The target was a DUF5659 domain-containing protein from unclassified Candidatus Omnitrophota.

Target sequence: MNNSTYSTNDLWLSAFLKAKGLKIIRVEGNNRRAVFVFEDTSNRKELIEEFYNNGSVGVTLIKNAMADLKSAIFNME

Starting nanobody, numbered sequentially along the chain: QVQLQESGGGLVQPGGSLRLSCTASESLDDLIFVGWYRQISGKERELVARILIVTGRTDYSDSVKGRFTITRDNTKNTVYLQMNSLKRGDTAVYYCNAQLYEDNELKDIWGQGTQVTVSS

Structure prediction before any mutation:
Amino acid sequence: MNNSTYSTNDLWLSAFLKAKGLKIIRVEGNNRRAVFVFEDTSNRKELIEEFYNNGSVGVTLIKNAMADLKSAIFNME
Amino acid sequence: QVQLQESGGGLVQPGGSLRLSCTASESLDDLIFVGWYRQISGKERELVARILIVTGRTDYSDSVKGRFTITRDNTKNTVYLQMNSLKRGDTAVYYCNAQLYEDNELKDIWGQGTQVTVSS
């Protein structure tokens, strides 16, 4: 069964979403551009709004999420 | 704008050593990797060594493995290439290279290059 996905090419938004608990499915690479593909959730729109409106996230959580995404970019195909 | 400043090139005899430095104008933590490429006269640039900033993992070309060591000092925003047991075939212009992910794209940043000449 194919569940709904949400994709974005924004690294910091992706780090925020990952730190907030969204599950990343994969990172796709094409011509030096990454697309971060998440399993979508019912609160995804609210999380995106929070990101753009001075949202809050634990410092360690976003730091770890960013590190994970940068490693995935390094390894993307 | 991230800029890379290289130093440490020069003339050395076979079997000698040099240490190249590459200092970034911003924190290394903003970068995906930092590394060194070289261009031997008449050839395309080739990877020499690189370090993934997040984990510290290093990659080396086969031609330098065991002789060259890449390291970093995050407090100085600097990456070093220690080149030991230099051979005439290592003569090249060495370029510091970094990648960052900015504006939704991997971007390469290059230093101006430093000449390394291995000659008796």

All structures here were generated by a model, and the effects on binding were predicted from them rather than measured.

## Mutant 1: Ile32→Leu

Replacing Ile32 with leucine in the nanobody's first binding loop, CDR1, was disfavored by the calculation. The isoleucine had rested against Lys70 and Phe74 on a target helix, whereas the mutant could not be placed reliably. The two side chains are the same size, so the position of the branch may have mattered.

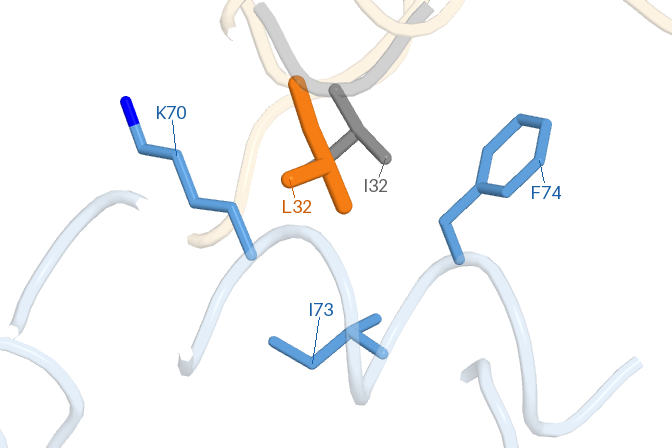
Ile32→Leu near target Lys70, Ile73 and Phe74, with the old side chain gray, the new one orange and target residues blue. Only one of the repeated predictions is pictured each time, with dashes for its possible hydrogen bonds; the description keeps to bonds found in a majority of the models.

## Mutant 2: Phe33→Tyr

The calculation also disfavored Phe33→Tyr, one position along CDR1. The binder's phenylalanine had leaned on target Phe74, and no dependable complex emerged with tyrosine. An added hydroxyl may have been hard to accommodate at this nonpolar contact.

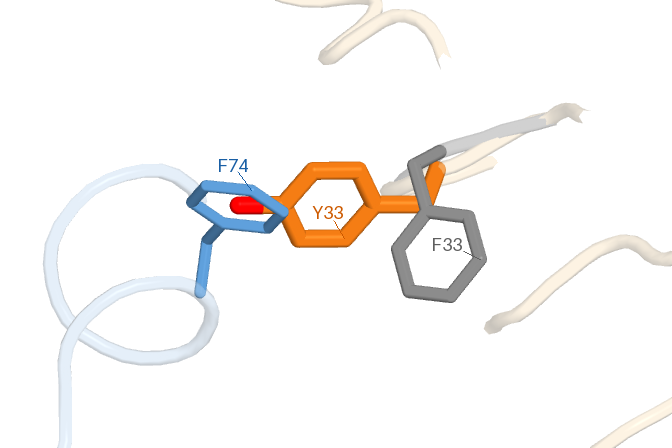
Phe33→Tyr, overlaid on the parent's pose beside target Phe74.

## Mutant 3: Asn104→Gln

In CDR3, Asn104→Gln was neither favored nor disfavored, and it was not kept. Asparagine had hydrogen-bonded to target Asn9 and, through its backbone, to target Arg33. The longer glutamine still touched Asn9 but made neither bond. New contacts elsewhere, from binder Ile32 to target Ile73 and from binder Tyr101 to target Arg33, may have offset the loss.

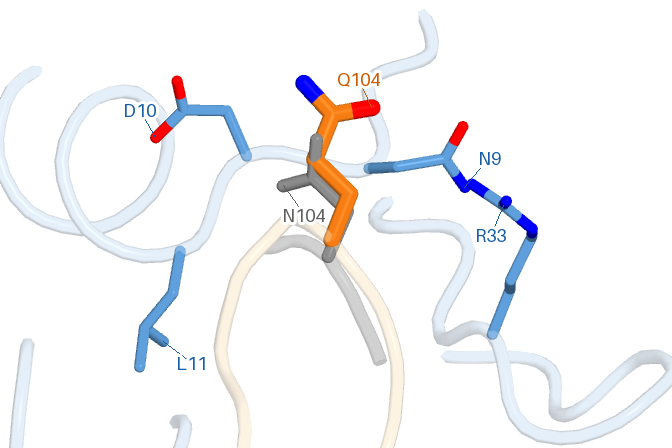
Asn104→Gln with target Asn9, Asp10, Leu11 and Arg33.

## Mutant 4: Asn104→Ser

Shortening the same residue with Asn104→Ser was disfavored. The mutant's position on the target was uncertain, leaving no new contacts to compare. Since glutamine had been tolerated, serine was perhaps too short to lie against target Asn9 as the two amides did.

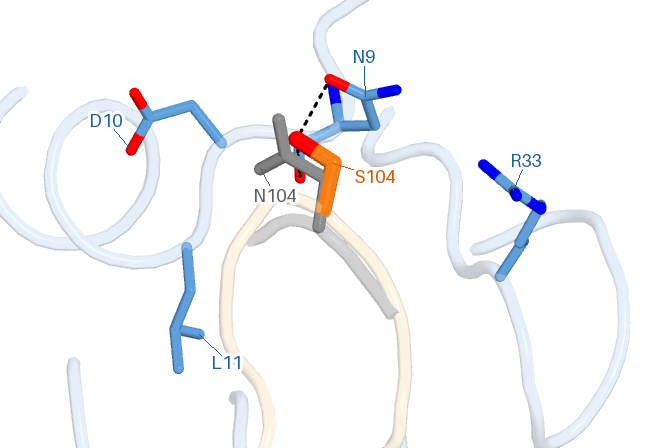
Asn104→Ser beside target Asn9, Asp10, Leu11 and Arg33.

## Mutant 5: Phe33→Ile

Phe33→Ile was favored by the calculation, and this mutant became the parent sequence on which the following ones were built. Isoleucine kept the contact with target Phe74 while its surroundings adjusted. In CDR2, Arg50 gained a hydrogen bond to the Phe74 backbone, Asp59 came against the same residue, and Leu52 reached target Lys70.

In exchange, binder Ile32 left Phe74, and binder Asp29 and Asn104 lost their backbone hydrogen bonds to target Lys70 and Arg33, respectively. A smaller nonpolar side chain may have let Phe74 settle closer to CDR2.

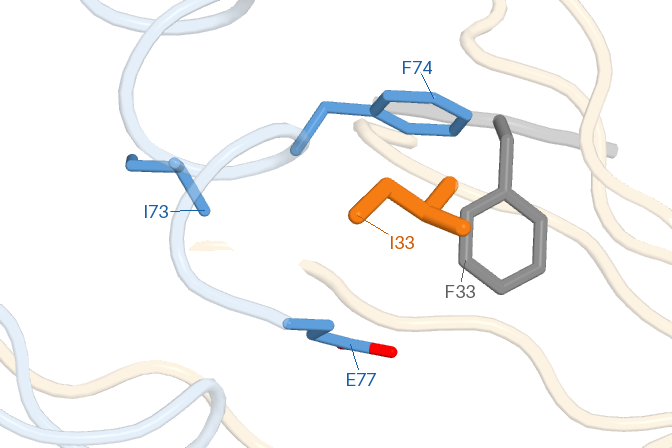
Phe33→Ile with target Ile73, Phe74 and Glu77.

## Mutant 6: Tyr101→His

The CDR3 substitution Tyr101→His was strongly disfavored. In the parent sequence, tyrosine lay against target Leu11 and hydrogen-bonded to the backbone of target Asn9. Histidine yielded no trustworthy arrangement, possibly because its smaller, more polar ring could not serve both roles.

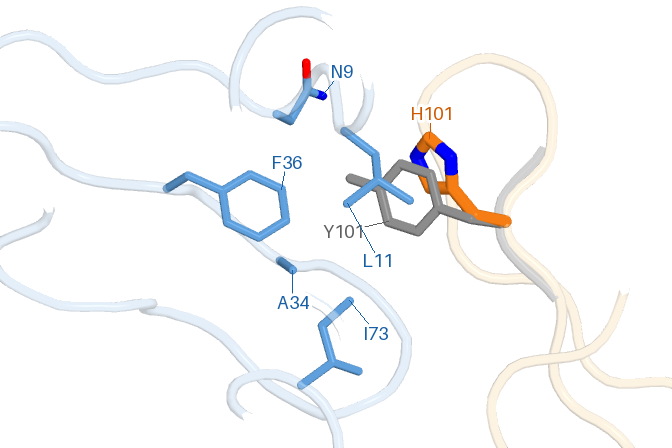
Tyr101→His, overlaid on the parent's pose near target Asn9, Leu11 and Phe36.

## Mutant 7: Leu106→Asn

The calculation strongly disfavored Leu106→Asn, also in CDR3. Leucine had touched target Arg32 and Ile73 and shared a backbone-to-backbone hydrogen bond with Arg32. The mutant could not be positioned with confidence. Asparagine is similar in size and has the same backbone groups, which points to the loss of nonpolar surface as the likely problem.

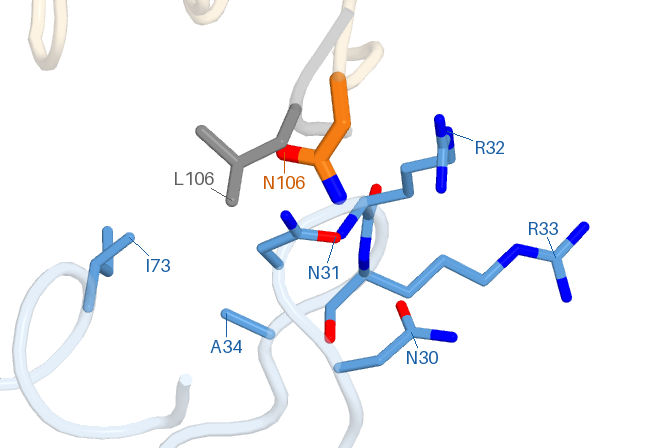
Leu106→Asn, superimposed on the parent's pose by target Arg32, Arg33 and Ile73.

## Mutant 8: Leu52→Phe

Enlarging a CDR2 residue with Leu52→Phe was heavily disfavored. Leucine had fitted against Lys70, Ser71 and Phe74 on the target helix, and the model found no convincing fit for the mutant. A rigid aromatic ring was probably too bulky for that space.

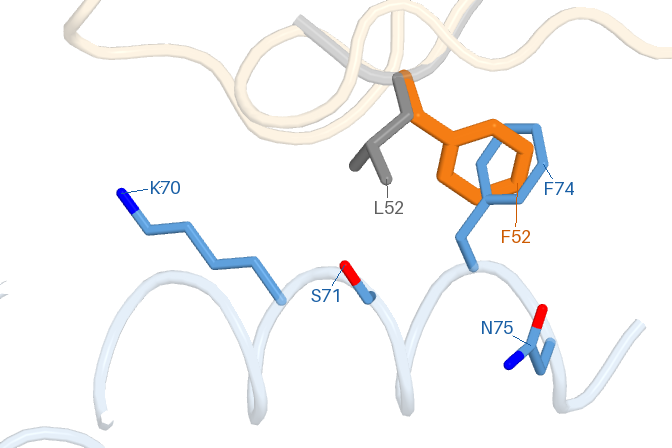
Leu52→Phe, overlaid on the parent's pose with target Lys70, Ser71, Phe74 and Asn75.

## Mutant 9: Tyr101→Thr

Tyr101→Thr was disfavored by a wide margin, and its placement was unreliable. Threonine retains a hydroxyl but holds it close to the main chain. It presumably could neither reach the backbone of target Asn9 nor cover target Leu11 as the tyrosine ring had.

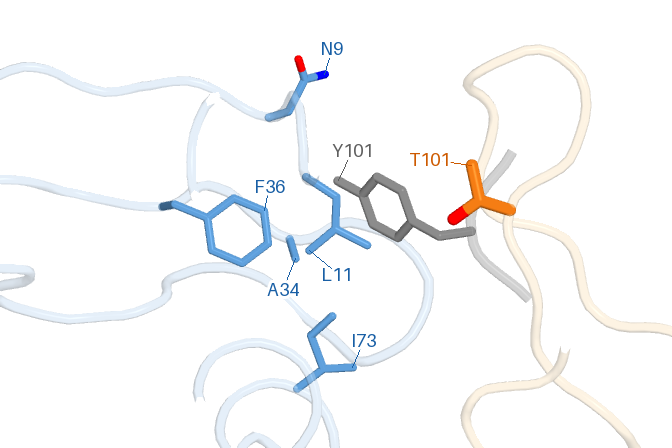
Tyr101→Thr, laid over the parent's pose near target Asn9, Leu11 and Ala34.

## Mutant 10: Tyr101→Arg

Tyr101→Arg was strongly disfavored as well. No well-defined interface replaced the one in which tyrosine met target Asn9 and Leu11. Arginine has ample reach and can donate hydrogen bonds, but a flexible, charged chain seemed a poor substitute for a ring beside leucine.

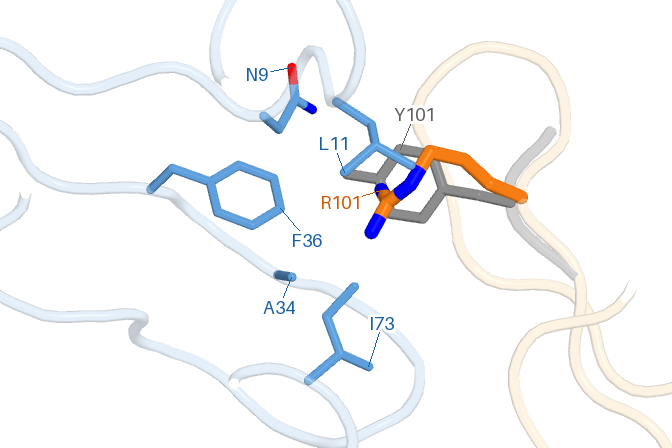
Tyr101→Arg, superimposed on the parent's pose by target Asn9, Leu11 and Phe36.

## Mutant 11: Ile33→Arg

Back in CDR1, the calculation heavily disfavored Ile33→Arg. Isoleucine had given target Phe74 a compact nonpolar partner, while arginine left the complex poorly defined. Together with the phenylalanine and tyrosine results, this suggested that extra bulk and polarity were unwelcome here.

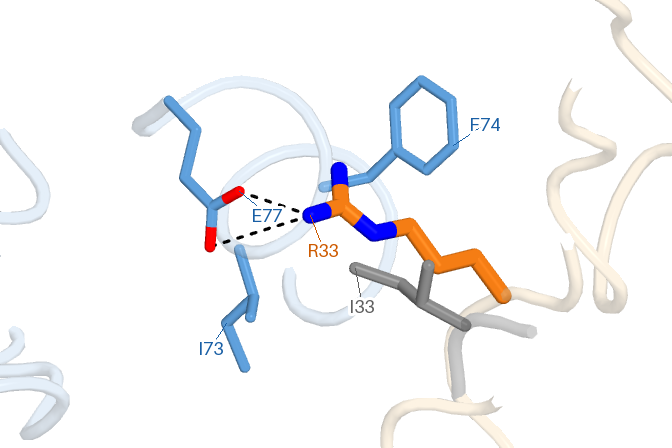
Ile33→Arg beside target Ile73, Phe74 and Glu77.

## Mutant 12: Asp108→Ala

Removing a CDR3 charge with Asp108→Ala was strongly disfavored. Aspartate had formed a salt bridge with target Arg32, which alanine cannot do, and the mutant had no reliable placement. In this parent sequence, the charge pair apparently helped hold the loop against the target.

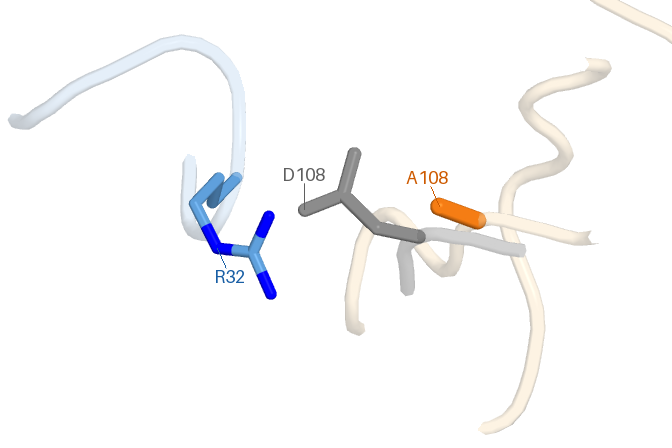
Asp108→Ala next to target Arg32.

## Mutant 13: Leu106→Trp

The calculation favored Leu106→Trp, which joined Ile33 in the parent sequence. Tryptophan gave up leucine's contacts with target Arg32, including the backbone hydrogen bond, but kept Ile73. It also spread across target Leu11, Arg33, Ala34 and Phe36 and hydrogen-bonded to the backbone of Asn9.

Binder Tyr101 lost its own bond to that backbone and picked up target Asp10 and Trp12, while binder Asn104 no longer rested on Asn9. Broader coverage of a largely nonpolar patch plausibly explained the gain, in keeping with asparagine's poor showing at position 106.

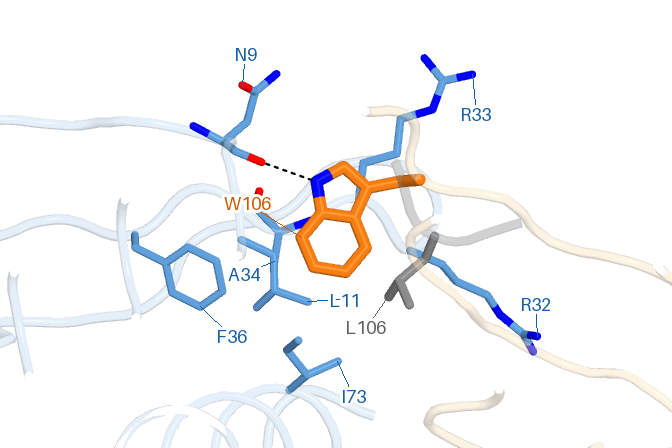
Leu106→Trp among target Asn9, Leu11, Arg33, Ala34, Phe36 and Ile73.

## Mutant 14: Arg57→Lys, Gln99→Arg and Trp106→Leu

Combining Arg57→Lys, Gln99→Arg and Trp106→Leu was about neutral in the calculation, so the parent sequence stayed as it was. In CDR2, lysine reproduced arginine's contact with target Phe74 and its hydrogen bond to Asn75. In CDR3, Gln99 had touched target Arg32, whereas Arg99 bonded to the backbone of target Asn31 and formed a salt bridge with Glu77.

Leu106 covered less of the target than tryptophan had but restored the backbone bond to Arg32, and binder Tyr101 bonded to the backbones of target Asn9 and Ala34. Gains and losses may have cancelled, though the three effects could not be separated.

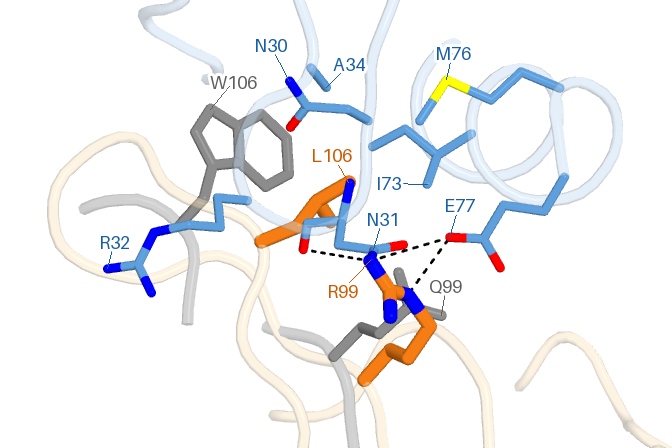
Trp106→Leu and Gln99→Arg with target Asn31, Arg32, Ala34, Ile73 and Glu77.

## Mutant 15: Asp108→Arg

Reversing a charge with Asp108→Arg was strongly disfavored. The substitution removed the acidic partner of target Arg32, and no credible complex was predicted. As with alanine, losing the salt bridge was a likely cause, perhaps compounded by repulsion between the two arginines.

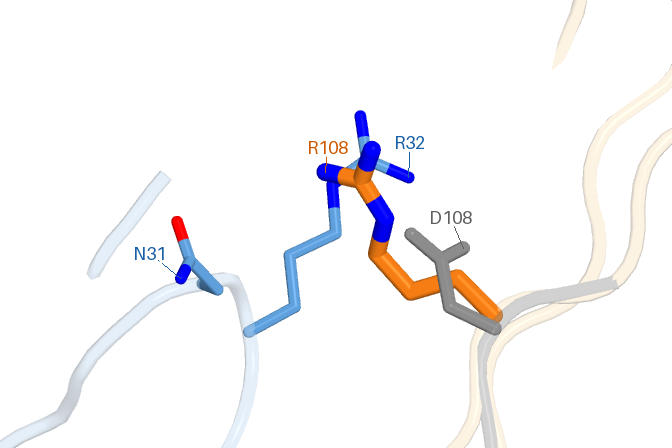
Asp108→Arg, overlaid on the parent's pose near target Asn31 and Arg32.

## Mutant 16: Gln99→Arg, Trp106→Leu and Asp108→Arg

Made together, Gln99→Arg, Trp106→Leu and Asp108→Arg were favored by the calculation, and all three entered the parent sequence. The nanobody shifted on the target, and positions 99 and 108 both left target Arg32 to form salt bridges with Glu77. Both arginines also hydrogen-bonded to target Asn31, with Arg99 engaging its backbone.

Leu106 traded tryptophan's broad coverage for the backbone bond to target Arg32, while still touching Arg33 and Ile73. Binder Tyr101 moved off target Asp10 and Trp12 and bonded to the backbones of Asn9 and Ala34, and the backbone of binder Asn104 bonded to Asn9.

Asp108→Arg had been strongly disfavored alone, and the other two substitutions had brought no gain alongside Arg57→Lys. The benefit therefore seemed to belong to the combination, perhaps because the shift gave Arg108 an acidic partner.

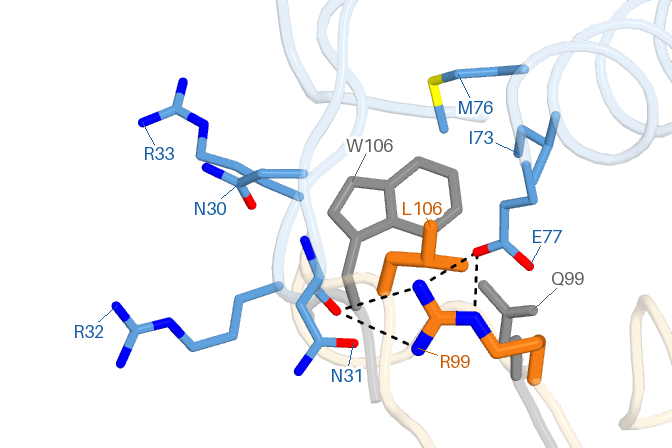
Trp106→Leu and Gln99→Arg among target Asn31, Arg32, Arg33, Ile73 and Glu77.

## Mutant 17: Tyr101→Arg

Tried in the new parent sequence, Tyr101→Arg was again strongly disfavored and was not kept. Arginine touched target Leu11 and Trp12 but lost tyrosine's contact with Phe36 and its bonds to the Asn9 and Ala34 backbones.

Nearby, binder Asn104 lost its hold on target Asn9, and Leu106 lost its backbone bond to target Arg32. New contacts from binder Ile33 to target Ile73, and from binder Arg99 to target Asn30 and Asn31, evidently did not compensate. Tyrosine may have been positioning this whole stretch of CDR3.

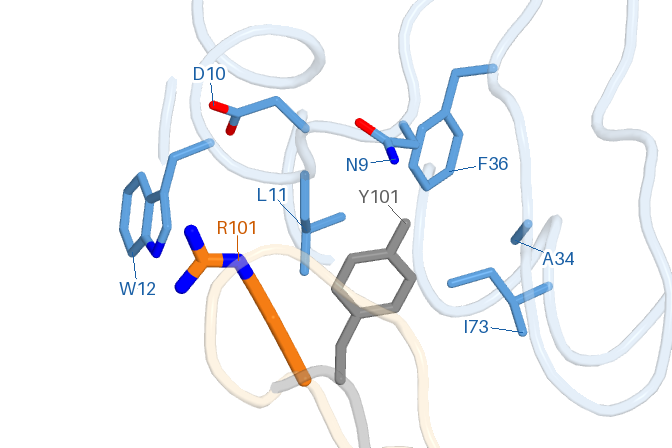
Tyr101→Arg with target Asn9, Leu11, Trp12, Ala34 and Phe36.

## What the predictions favored

Mutant 16 was the best design overall, strongly favored over the starting nanobody and with a confidently predicted interface. It differed from the start by Phe33→Ile, Gln99→Arg and Asp108→Arg.

Final sequence: QVQLQESGGGLVQPGGSLRLSCTASESLDDLIIVGWYRQISGKERELVARILIVTGRTDYSDSVKGRFTITRDNTKNTVYLQMNSLKRGDTAVYYCNARLYEDNELKRIWGQGTQVTVSS

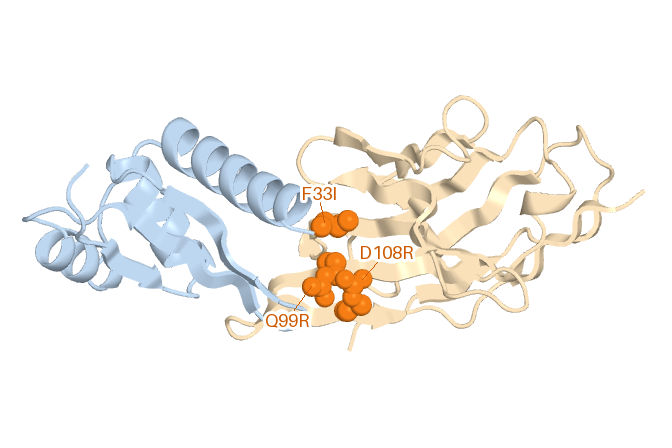
The final complex, with the target pale blue, the binder pale orange and the side chains that differ from the start shown as orange spheres.

On the target helix around Lys70 and Phe74, the predictions favored compact nonpolar side chains: isoleucine at binder positions 32 and 33, and leucine at 52. Binder Arg50, Val54, Arg57 and Asp59 completed that surface. Aromatic rings at 33 or 52, arginine at 33 and even leucine at 32 all fared worse.

In CDR3, they favored tyrosine at 101, which combined hydrogen bonds to the target backbone with contact against Leu11 and Phe36. Histidine, threonine and arginine were all costly replacements. Position 104 accepted either amide but suffered with serine. Position 106 called for a hydrophobic side chain near target Ile73, either leucine or tryptophan, rather than polar asparagine.

Charges were favored where they had partners. Binder Asp108 paired with target Arg32, and removing or reversing that charge alone was a change to avoid. The best predicted binding came when arginines at 99 and 108, accompanied by Leu106, engaged target Asn31 and Glu77 together.